Minibinder variants against an Immunity protein 35 domain

The target is an Immunity protein 35 domain-containing protein from Pseudomonadota, possibly one domain of the full chain.

Target sequence: MPAITAADAFSLAQERLTQLARSANEQFEFLVDETREVEQGWVFFFNSVDFVRTRNPLYALAGNGPIFVSLEGKILSLPSTIPWEDSLRQYLLRRG

Starting design, an 83-residue minibinder: SEELLEEAEKVLKEIASLMAEKLGAKASLKLEDGNRFFRLKEVSNESKEEIAEKVMERLSNMEKNAFSLEELKEIREEIKEVQ

Structure prediction before any mutation:
Amino acid sequence: MPAITAADAFSLAQERLTQLARSANEQFEFLVDETREVEQGWVFFFNSVDFVRTRNPLYALAGNGPIFVSLEGKILSLPSTIPWEDSLRQYLLRRG
Amino acid sequence: SEELLEEAEKVLKEIASLMAEKLGAKASLKLEDGNRFFRLKEVSNESKEEIAEKVMERLSNMEKNAFSLEELKEIREEIKEVQ
Repeated sequence: MPAITAADAFSLAQERLTQLARSANEQFEFLVDETREVEQGWVFFFNSVDFVRTRNPLYALAGNGPIFVSLEGKILSLPSTIPWEDSLRQYLLRRG
Repeated sequence: SEELLEEAEKVLKEIASLMAEKLGAKASLKLEDGNRFFRLKEVSNESKEEIAEKVMERLSNMEKNAFSLEELKEIREEIKEVQ
């Protein structure tokens, strides 16, 4: 199957972030400089708009895992209870 | 892993209570789509604001470095010791 582009992956991640923001009644923004491209897709990190703009820890979110988008366009919120690399590895192994 | 998640949530709730009691810092914890959105809503005690900042800095850095139950428990105990 053809891989999606980085721009497509960002758009998909934005859709998920909008959903998370609505559900949490918060305003979120990506930390674009921290985006990770990996062999199987992209990992997007985010925090509150106020934190991204000011870097003031009083506005920081904690416990929010990043959003992974696969080359096939599958979207997954990765948990923050283990390193994101390990969480992604476990997910990829379970897919077979 | 479900057991670790439940324990972490319990400790985070204790931290939120202690931050309100000891620091005058109101926090919220929302569970959405596998995420634990912990953040401050208000800090009313200016003399404790720096402590609240340090707590949030430590909590937010866990996003990339692994969520450590041991570090959460350390933070909890440190807040208990605030005069």

The binder lays its second strand along a target loop, where binder Arg36 and Phe38 form backbone hydrogen bonds with target Gly63 and Ala62. Binder Phe37 meets a patch including target Phe28 and Phe46, while binder Arg39 and Lys41 form salt bridges with target Glu26. The binder's second helix covers target Pro57 and Leu58, and the following loop reaches target Ser80, Thr81 and Pro83.

All structures and outcomes here are computed predictions, without experimental confirmation. Each trial mutates the parent, meaning the best binder so far, and is compared with it.

Trial 1. In the Lys30Glu+Leu59Tyr variant, predicted recognition of the target is much poorer. In the parent, Lys30 hydrogen-bonds to the backbone of target Ala24, and Leu59 grazes target Ala62. The variant cannot be placed reliably, so there are no new contacts to show which mutation is responsible.

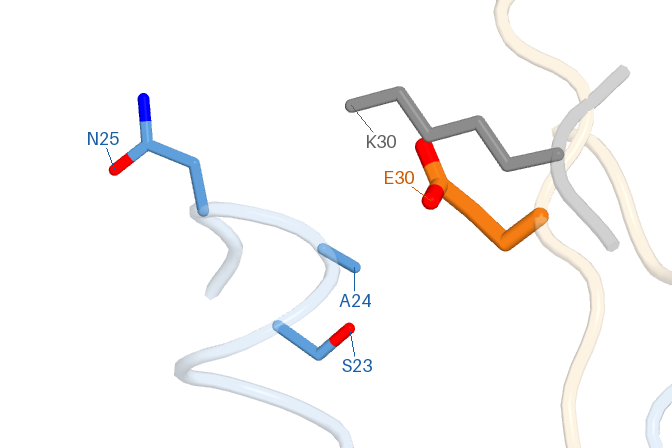
Lys30Glu near target Ser23, Ala24 and Asn25, with the old side chain gray, the new one orange and target residues blue. Dashes in these pictures mark polar contacts in a single prediction; the text goes by what most predictions agree on, which may be fewer bonds.

Trial 2. Under Lys30Ile+Glu63Lys, the interface is predicted to become weaker. Binder Ile30 touches target Ala24 but cannot keep lysine's hydrogen bond, while binder Lys63 gains one to the backbone of target Phe46. Binder Asn35 and Arg36 lose their bonds to target Gly65 and Gly63, suggesting that the strand pairing is disturbed.

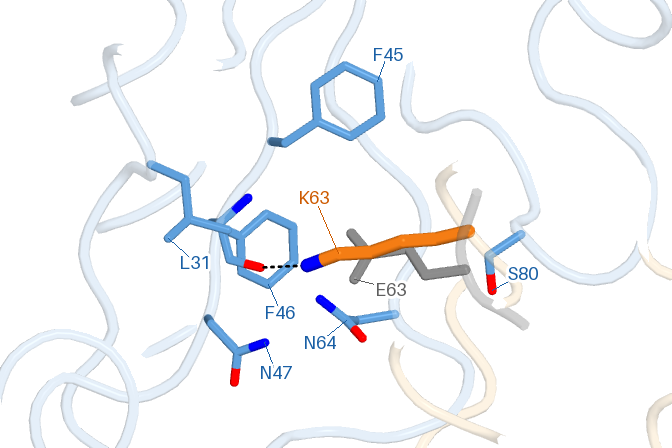
Glu63Lys near target Phe45, Phe46 and Asn64.

Trial 3. The Glu63Asp variant's modelled grip is no tighter or looser than before. The glutamate only skims the target, whereas the shorter aspartate hydrogen-bonds to the backbone of target Gly63. Binder Lys30 loses its packing against target Ala24, which may offset the gain.

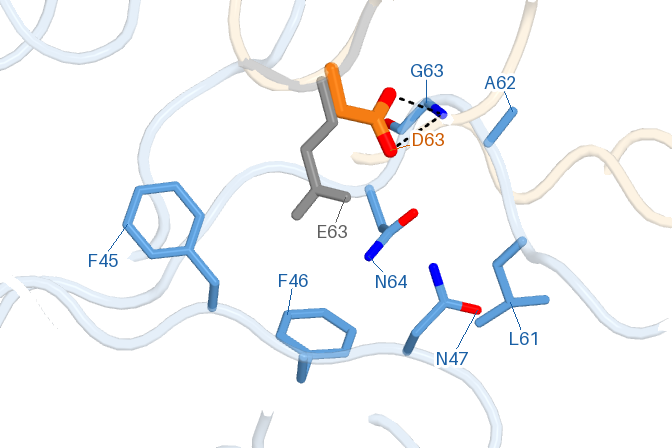
Glu63Asp near target Phe46, Gly63 and Asn64.

Trial 4. For Leu5Met+Glu53Met, predicted affinity is essentially unaltered. Binder Met5 touches target Thr81 as leucine does, and binder Met53 reaches target Pro57 as well as Leu58. These flexible, nonpolar side chains seem to fit, but the extra contact brings no clear benefit.

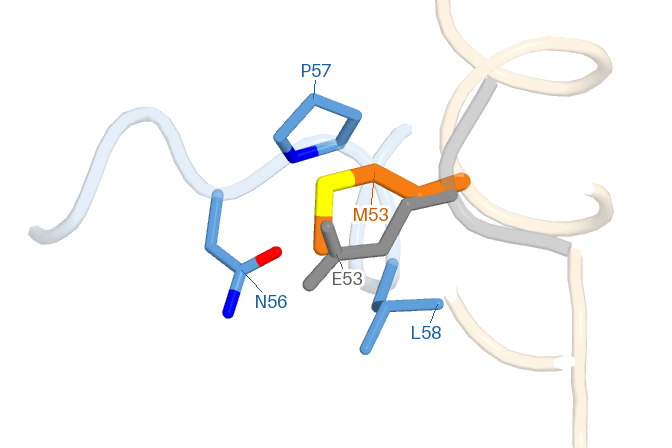
Glu53Met beside target Asn56, Pro57 and Leu58.

Trial 5. If Leu5Phe+Arg39Lys is tested, it should come out level with the parent. Binder Phe5 keeps the contact with target Thr81. Binder Lys39 lies against target Glu26 and Leu61 without arginine's salt bridge, so that bridge appears dispensable when a long, positive side chain remains.

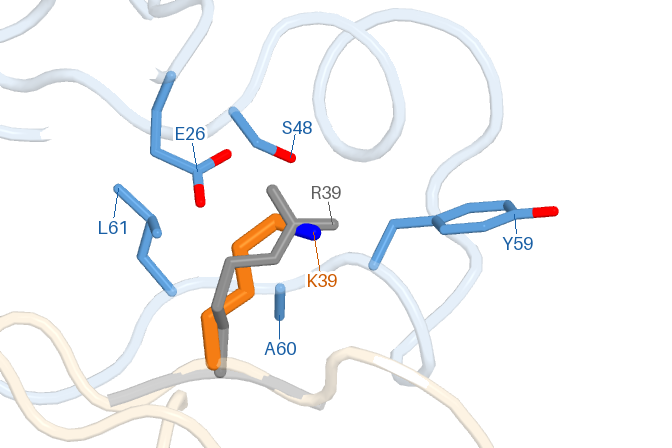
Arg39Lys beside target Glu26 and Leu61.

Trial 6. In the Arg39Thr+Glu49Phe variant, computed recognition is poorer. The short Thr39 keeps target Leu61 but no longer reaches target Glu26, and binder Phe49 only brushes target Leu58, which the glutamate rests against. Either loss could account for the decline.

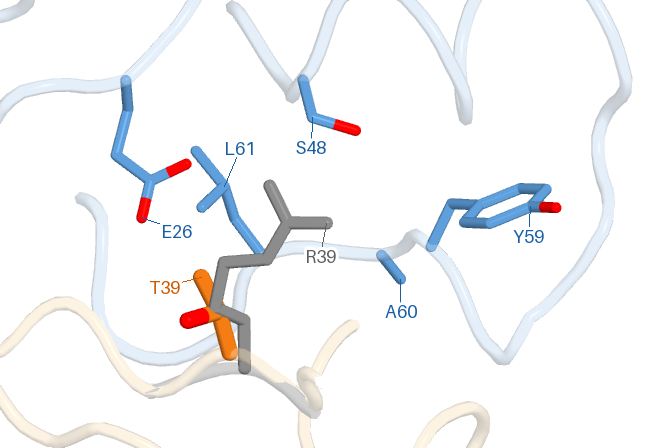
Arg39Thr with target Glu26, Ala60 and Leu61.

Trial 7. Under Lys30Ser+Glu49Gln, the interface is expected to weaken. Binder Gln49 preserves the contact with target Leu58, but Ser30 has no lasting hold on target Ala24. Despite some gains elsewhere, binder Arg36 loses its backbone bond to target Gly63 and binder Phe37 leaves target Phe46. These indirect losses may matter more than serine's short reach.

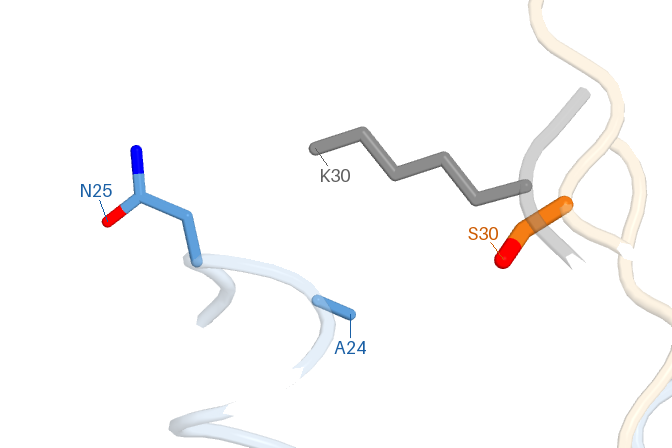
Lys30Ser near target Ala24 and Asn25.

Trial 8. The Arg39Val+Glu53Tyr variant's predicted grip is far looser than before. No dependable bound arrangement emerges. Valine lacks the length and charge with which binder Arg39 engages target Glu26, a plausible cost, though a bulky tyrosine beside target Leu58 could also contribute.

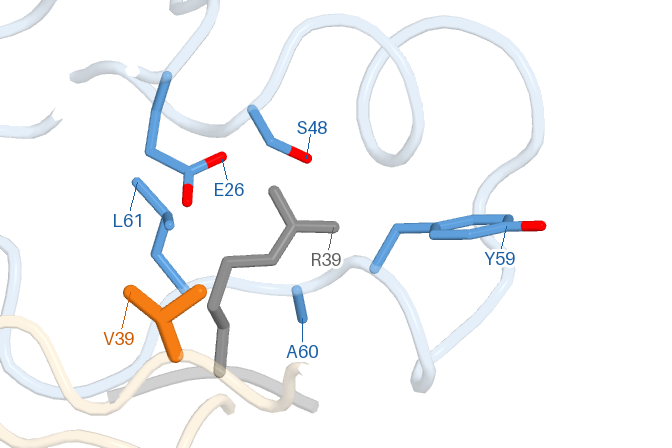
Arg39Val with target Glu26 and Leu61.

Trial 9. For Arg36Leu, predicted affinity is improved. The backbone bond to target Gly63 survives, while neighbouring binder Phe37 gains target Leu61 and loses target Phe28. Leucine adds no contact of its own, so the cause is unclear, although removing a long, charged side chain may help the strand settle. This variant becomes the parent.

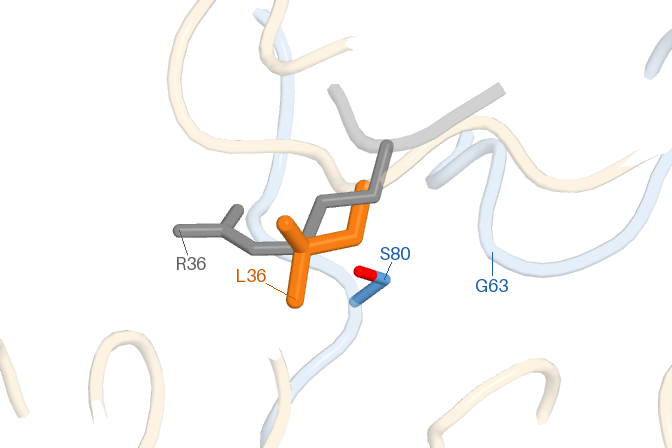
Arg36Leu near target Gly63 and Ser80.

Trial 10. If Asp33His+Phe38Leu is tested, it should fall far behind the parent. Binder His33 settles against target Arg16, Leu20 and Ser77, which aspartate hardly reaches, and binder Leu38 keeps the backbone bond to target Ala62. Binder Phe37 loses target Leu61, but the contacts do little to explain so large a drop.

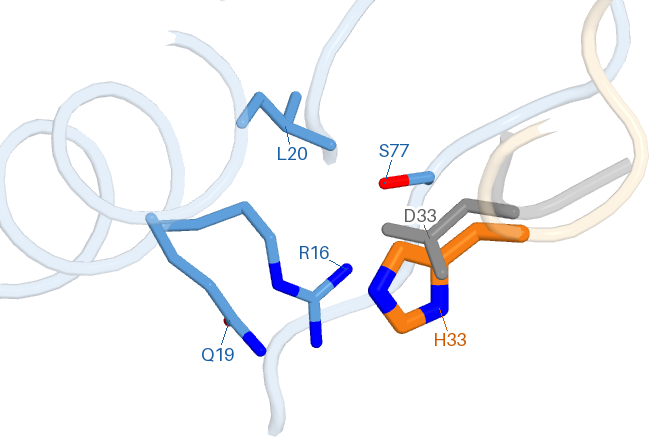
Asp33His beside target Arg16, Leu20 and Ser77.

Trial 11. In the Phe37Trp+Lys64Gly variant, predicted recognition is better. The parent's Phe37 touches target Leu61, Gly63 and Asn64. Tryptophan gives up Gly63 but adds target Leu20, Ala24 and Phe28, plausibly filling this nonpolar patch more fully. Binder Gly64 trades lysine's contact with target Pro83 and salt bridge with target Glu85 for a backbone bond with target Trp84, perhaps helped by glycine's flexibility. Neither mutation can be credited alone, and both are carried forward.

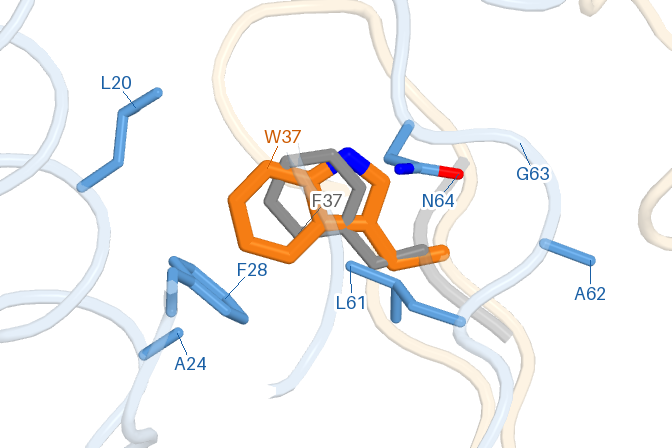
Phe37Trp among target Leu20, Ala24, Phe28 and Leu61.

Trial 12. Under Lys30Arg+Leu36Phe, the modelled interface becomes neither stronger nor weaker. Binder Arg30 keeps the hydrogen bond to target Ala24 and adds packing there. In this parent, the Leu36 backbone bonds to target Ser80, a link that Phe36 loses, so the effects may cancel.

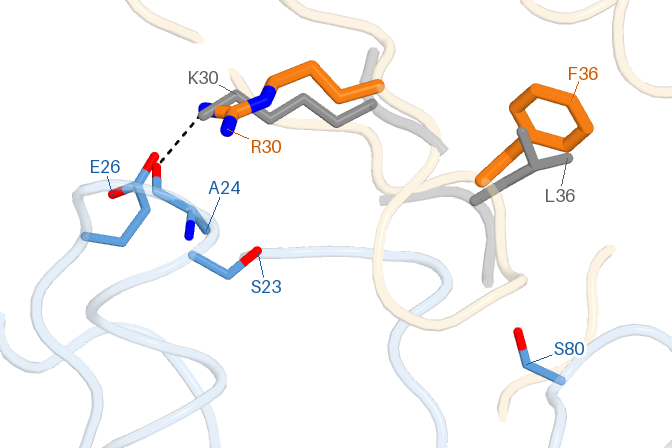
Lys30Arg+Leu36Phe with target Ala24, Glu26 and Ser80.

Trial 13. The Lys30Ile+Arg39Lys variant's computed grip is tighter than before. Binder Ile30 exchanges a hydrogen bond for packing against target Ala24 and Glu26, while Lys39 stays against target Glu26 and Leu61 without the salt bridge. Binder Trp37 leaves target Ala24 and gains target Phe46 and Gly63. Trials 2 and 5 each include one of these mutations without a gain, so the benefit probably depends on the accompanying residues. Both pass into the new parent.

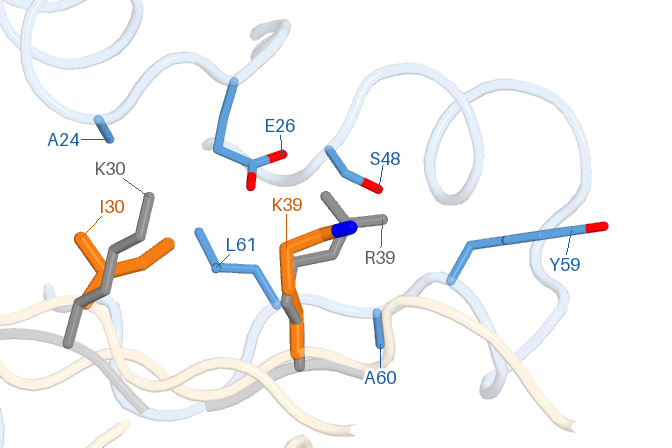
Lys30Ile+Arg39Lys with target Ala24, Glu26 and Leu61.

Trial 14. For Glu57Met, expected affinity is about the same. Both side chains rest on target Pro57, which suggests that this contact does not depend on charge.

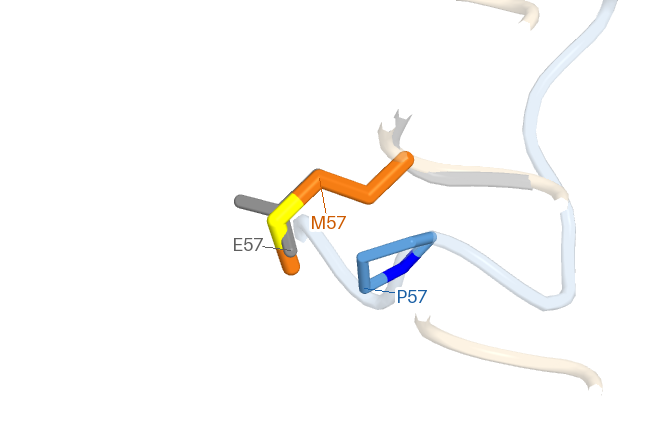
Glu57Met beside target Pro57.

Trial 15. If Leu36Phe+Ala52Leu is tested, it should finish far behind the parent. Binder Phe36 again loses the bond to target Ser80, and Leu52, like alanine, scarcely meets target Leu58. Because Phe36 is tolerated in trial 12, the larger Leu52 may be crowding the binder's own fold, although the two backgrounds differ.

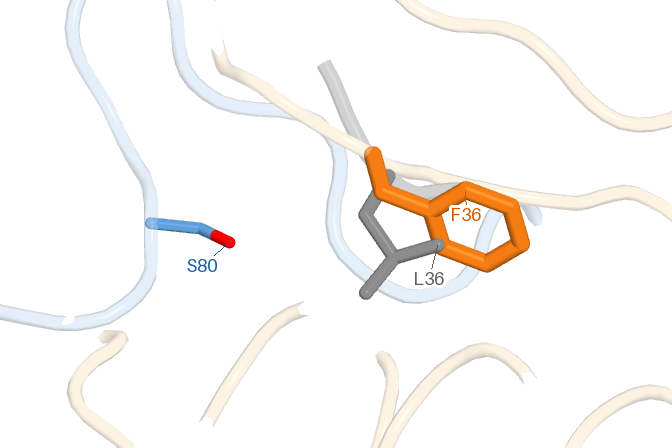
Leu36Phe near target Ser80.

Trial 16. In the Leu4Phe+Val43Lys variant, modelled recognition is poorer. Binder Phe4 still touches target Thr81, and position 43 stays at the fringe. Binder Trp37 loses target Gly63 and binder Ala66 loses target Thr81, but other contacts form, leaving no clear explanation.

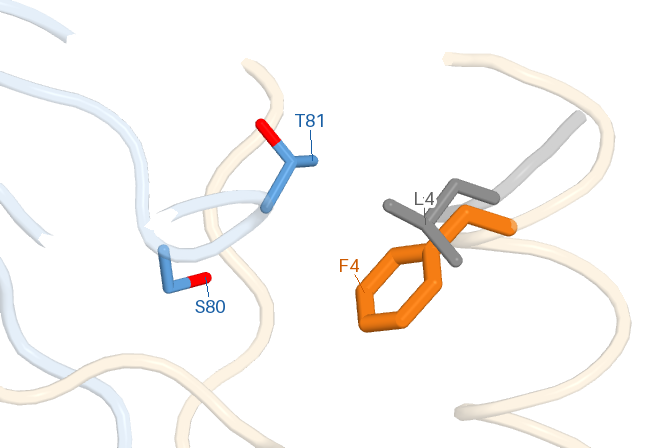
Leu4Phe beside target Ser80 and Thr81.

Trial 17. Under Ile30Tyr, the predicted interface is about as strong as before. Tyrosine keeps target Ala24, gives up target Glu26 and hydrogen-bonds to target Ser23. Binder Gly34 also gains bonding to target Ser80, showing that added hydrogen bonds need not improve a prediction.

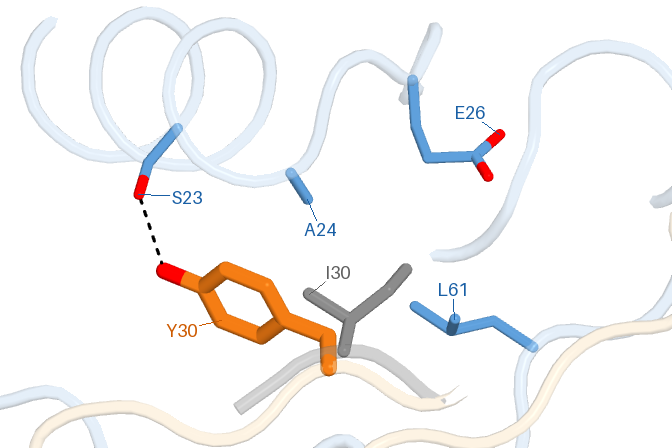
Ile30Tyr near target Ser23, Ala24 and Glu26.

Trial 18. The Ile30Thr+Lys41Ile variant's expected grip is no tighter or looser than the parent's. Neither new residue holds a stable contact, so Ile30's packing and Lys41's salt bridge with target Glu26 disappear. New hydrogen bonds from binder Asp33 and Asn35 to target Ser77 and Leu78 may compensate.

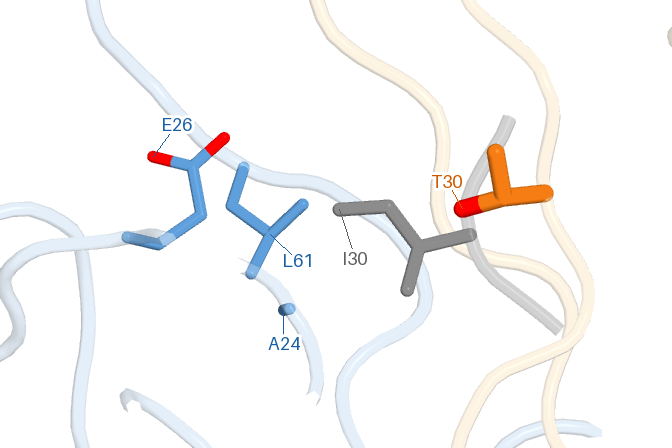
Ile30Thr with target Ala24, Glu26 and Leu61.

The best design overall comes from trial 13. It carries Lys30Ile+Arg36Leu+Phe37Trp+Arg39Lys+Lys64Gly, and its confidently predicted interface ranks far above the start's.

Final sequence: SEELLEEAEKVLKEIASLMAEKLGAKASLILEDGNLWFKLKEVSNESKEEIAEKVMERLSNMEGNAFSLEELKEIREEIKEVQ

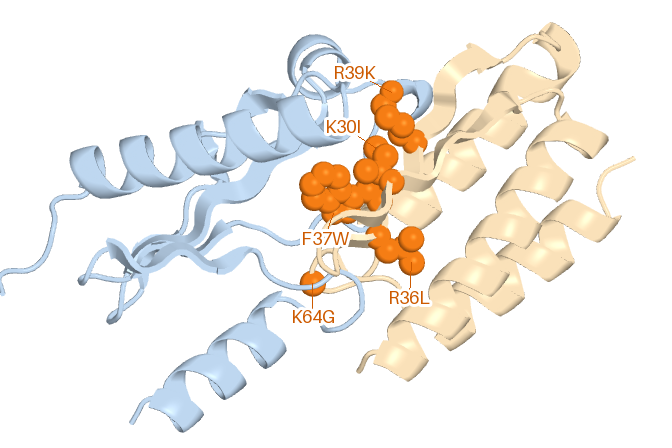
The final complex, with the target pale blue, the binder pale orange and side chains that differ from the start as orange spheres.

Against this target, the predictions favor backbone hydrogen bonds arranged around a large aromatic anchor. Binder Phe38 pairs with target Ala62, Leu36 and Phe67 bond to target Ser80, and Gly64 pairs with target Trp84. The anchor, binder Trp37, covers target Leu20, Phe28, Phe46 and Leu61, and is favored together with Gly64. Leucine in place of arginine at binder position 36 is the only gain isolated to one mutation.

The predictions also favor a long, positive side chain at binder position 39, beside target Glu26 and Leu61, best as lysine combined with Ile30. Position 30 accepts tyrosine too, and binder positions 53 and 57 take glutamate or methionine over target Pro57 and Leu58. The binder changes to avoid, each seen only within a pair, include short branched residues at 39, Lys30Glu, Glu63Lys, Asp33His+Phe38Leu and added bulk at 49, 52 or 59. Extra contacts alone are a poor guide to predicted binding.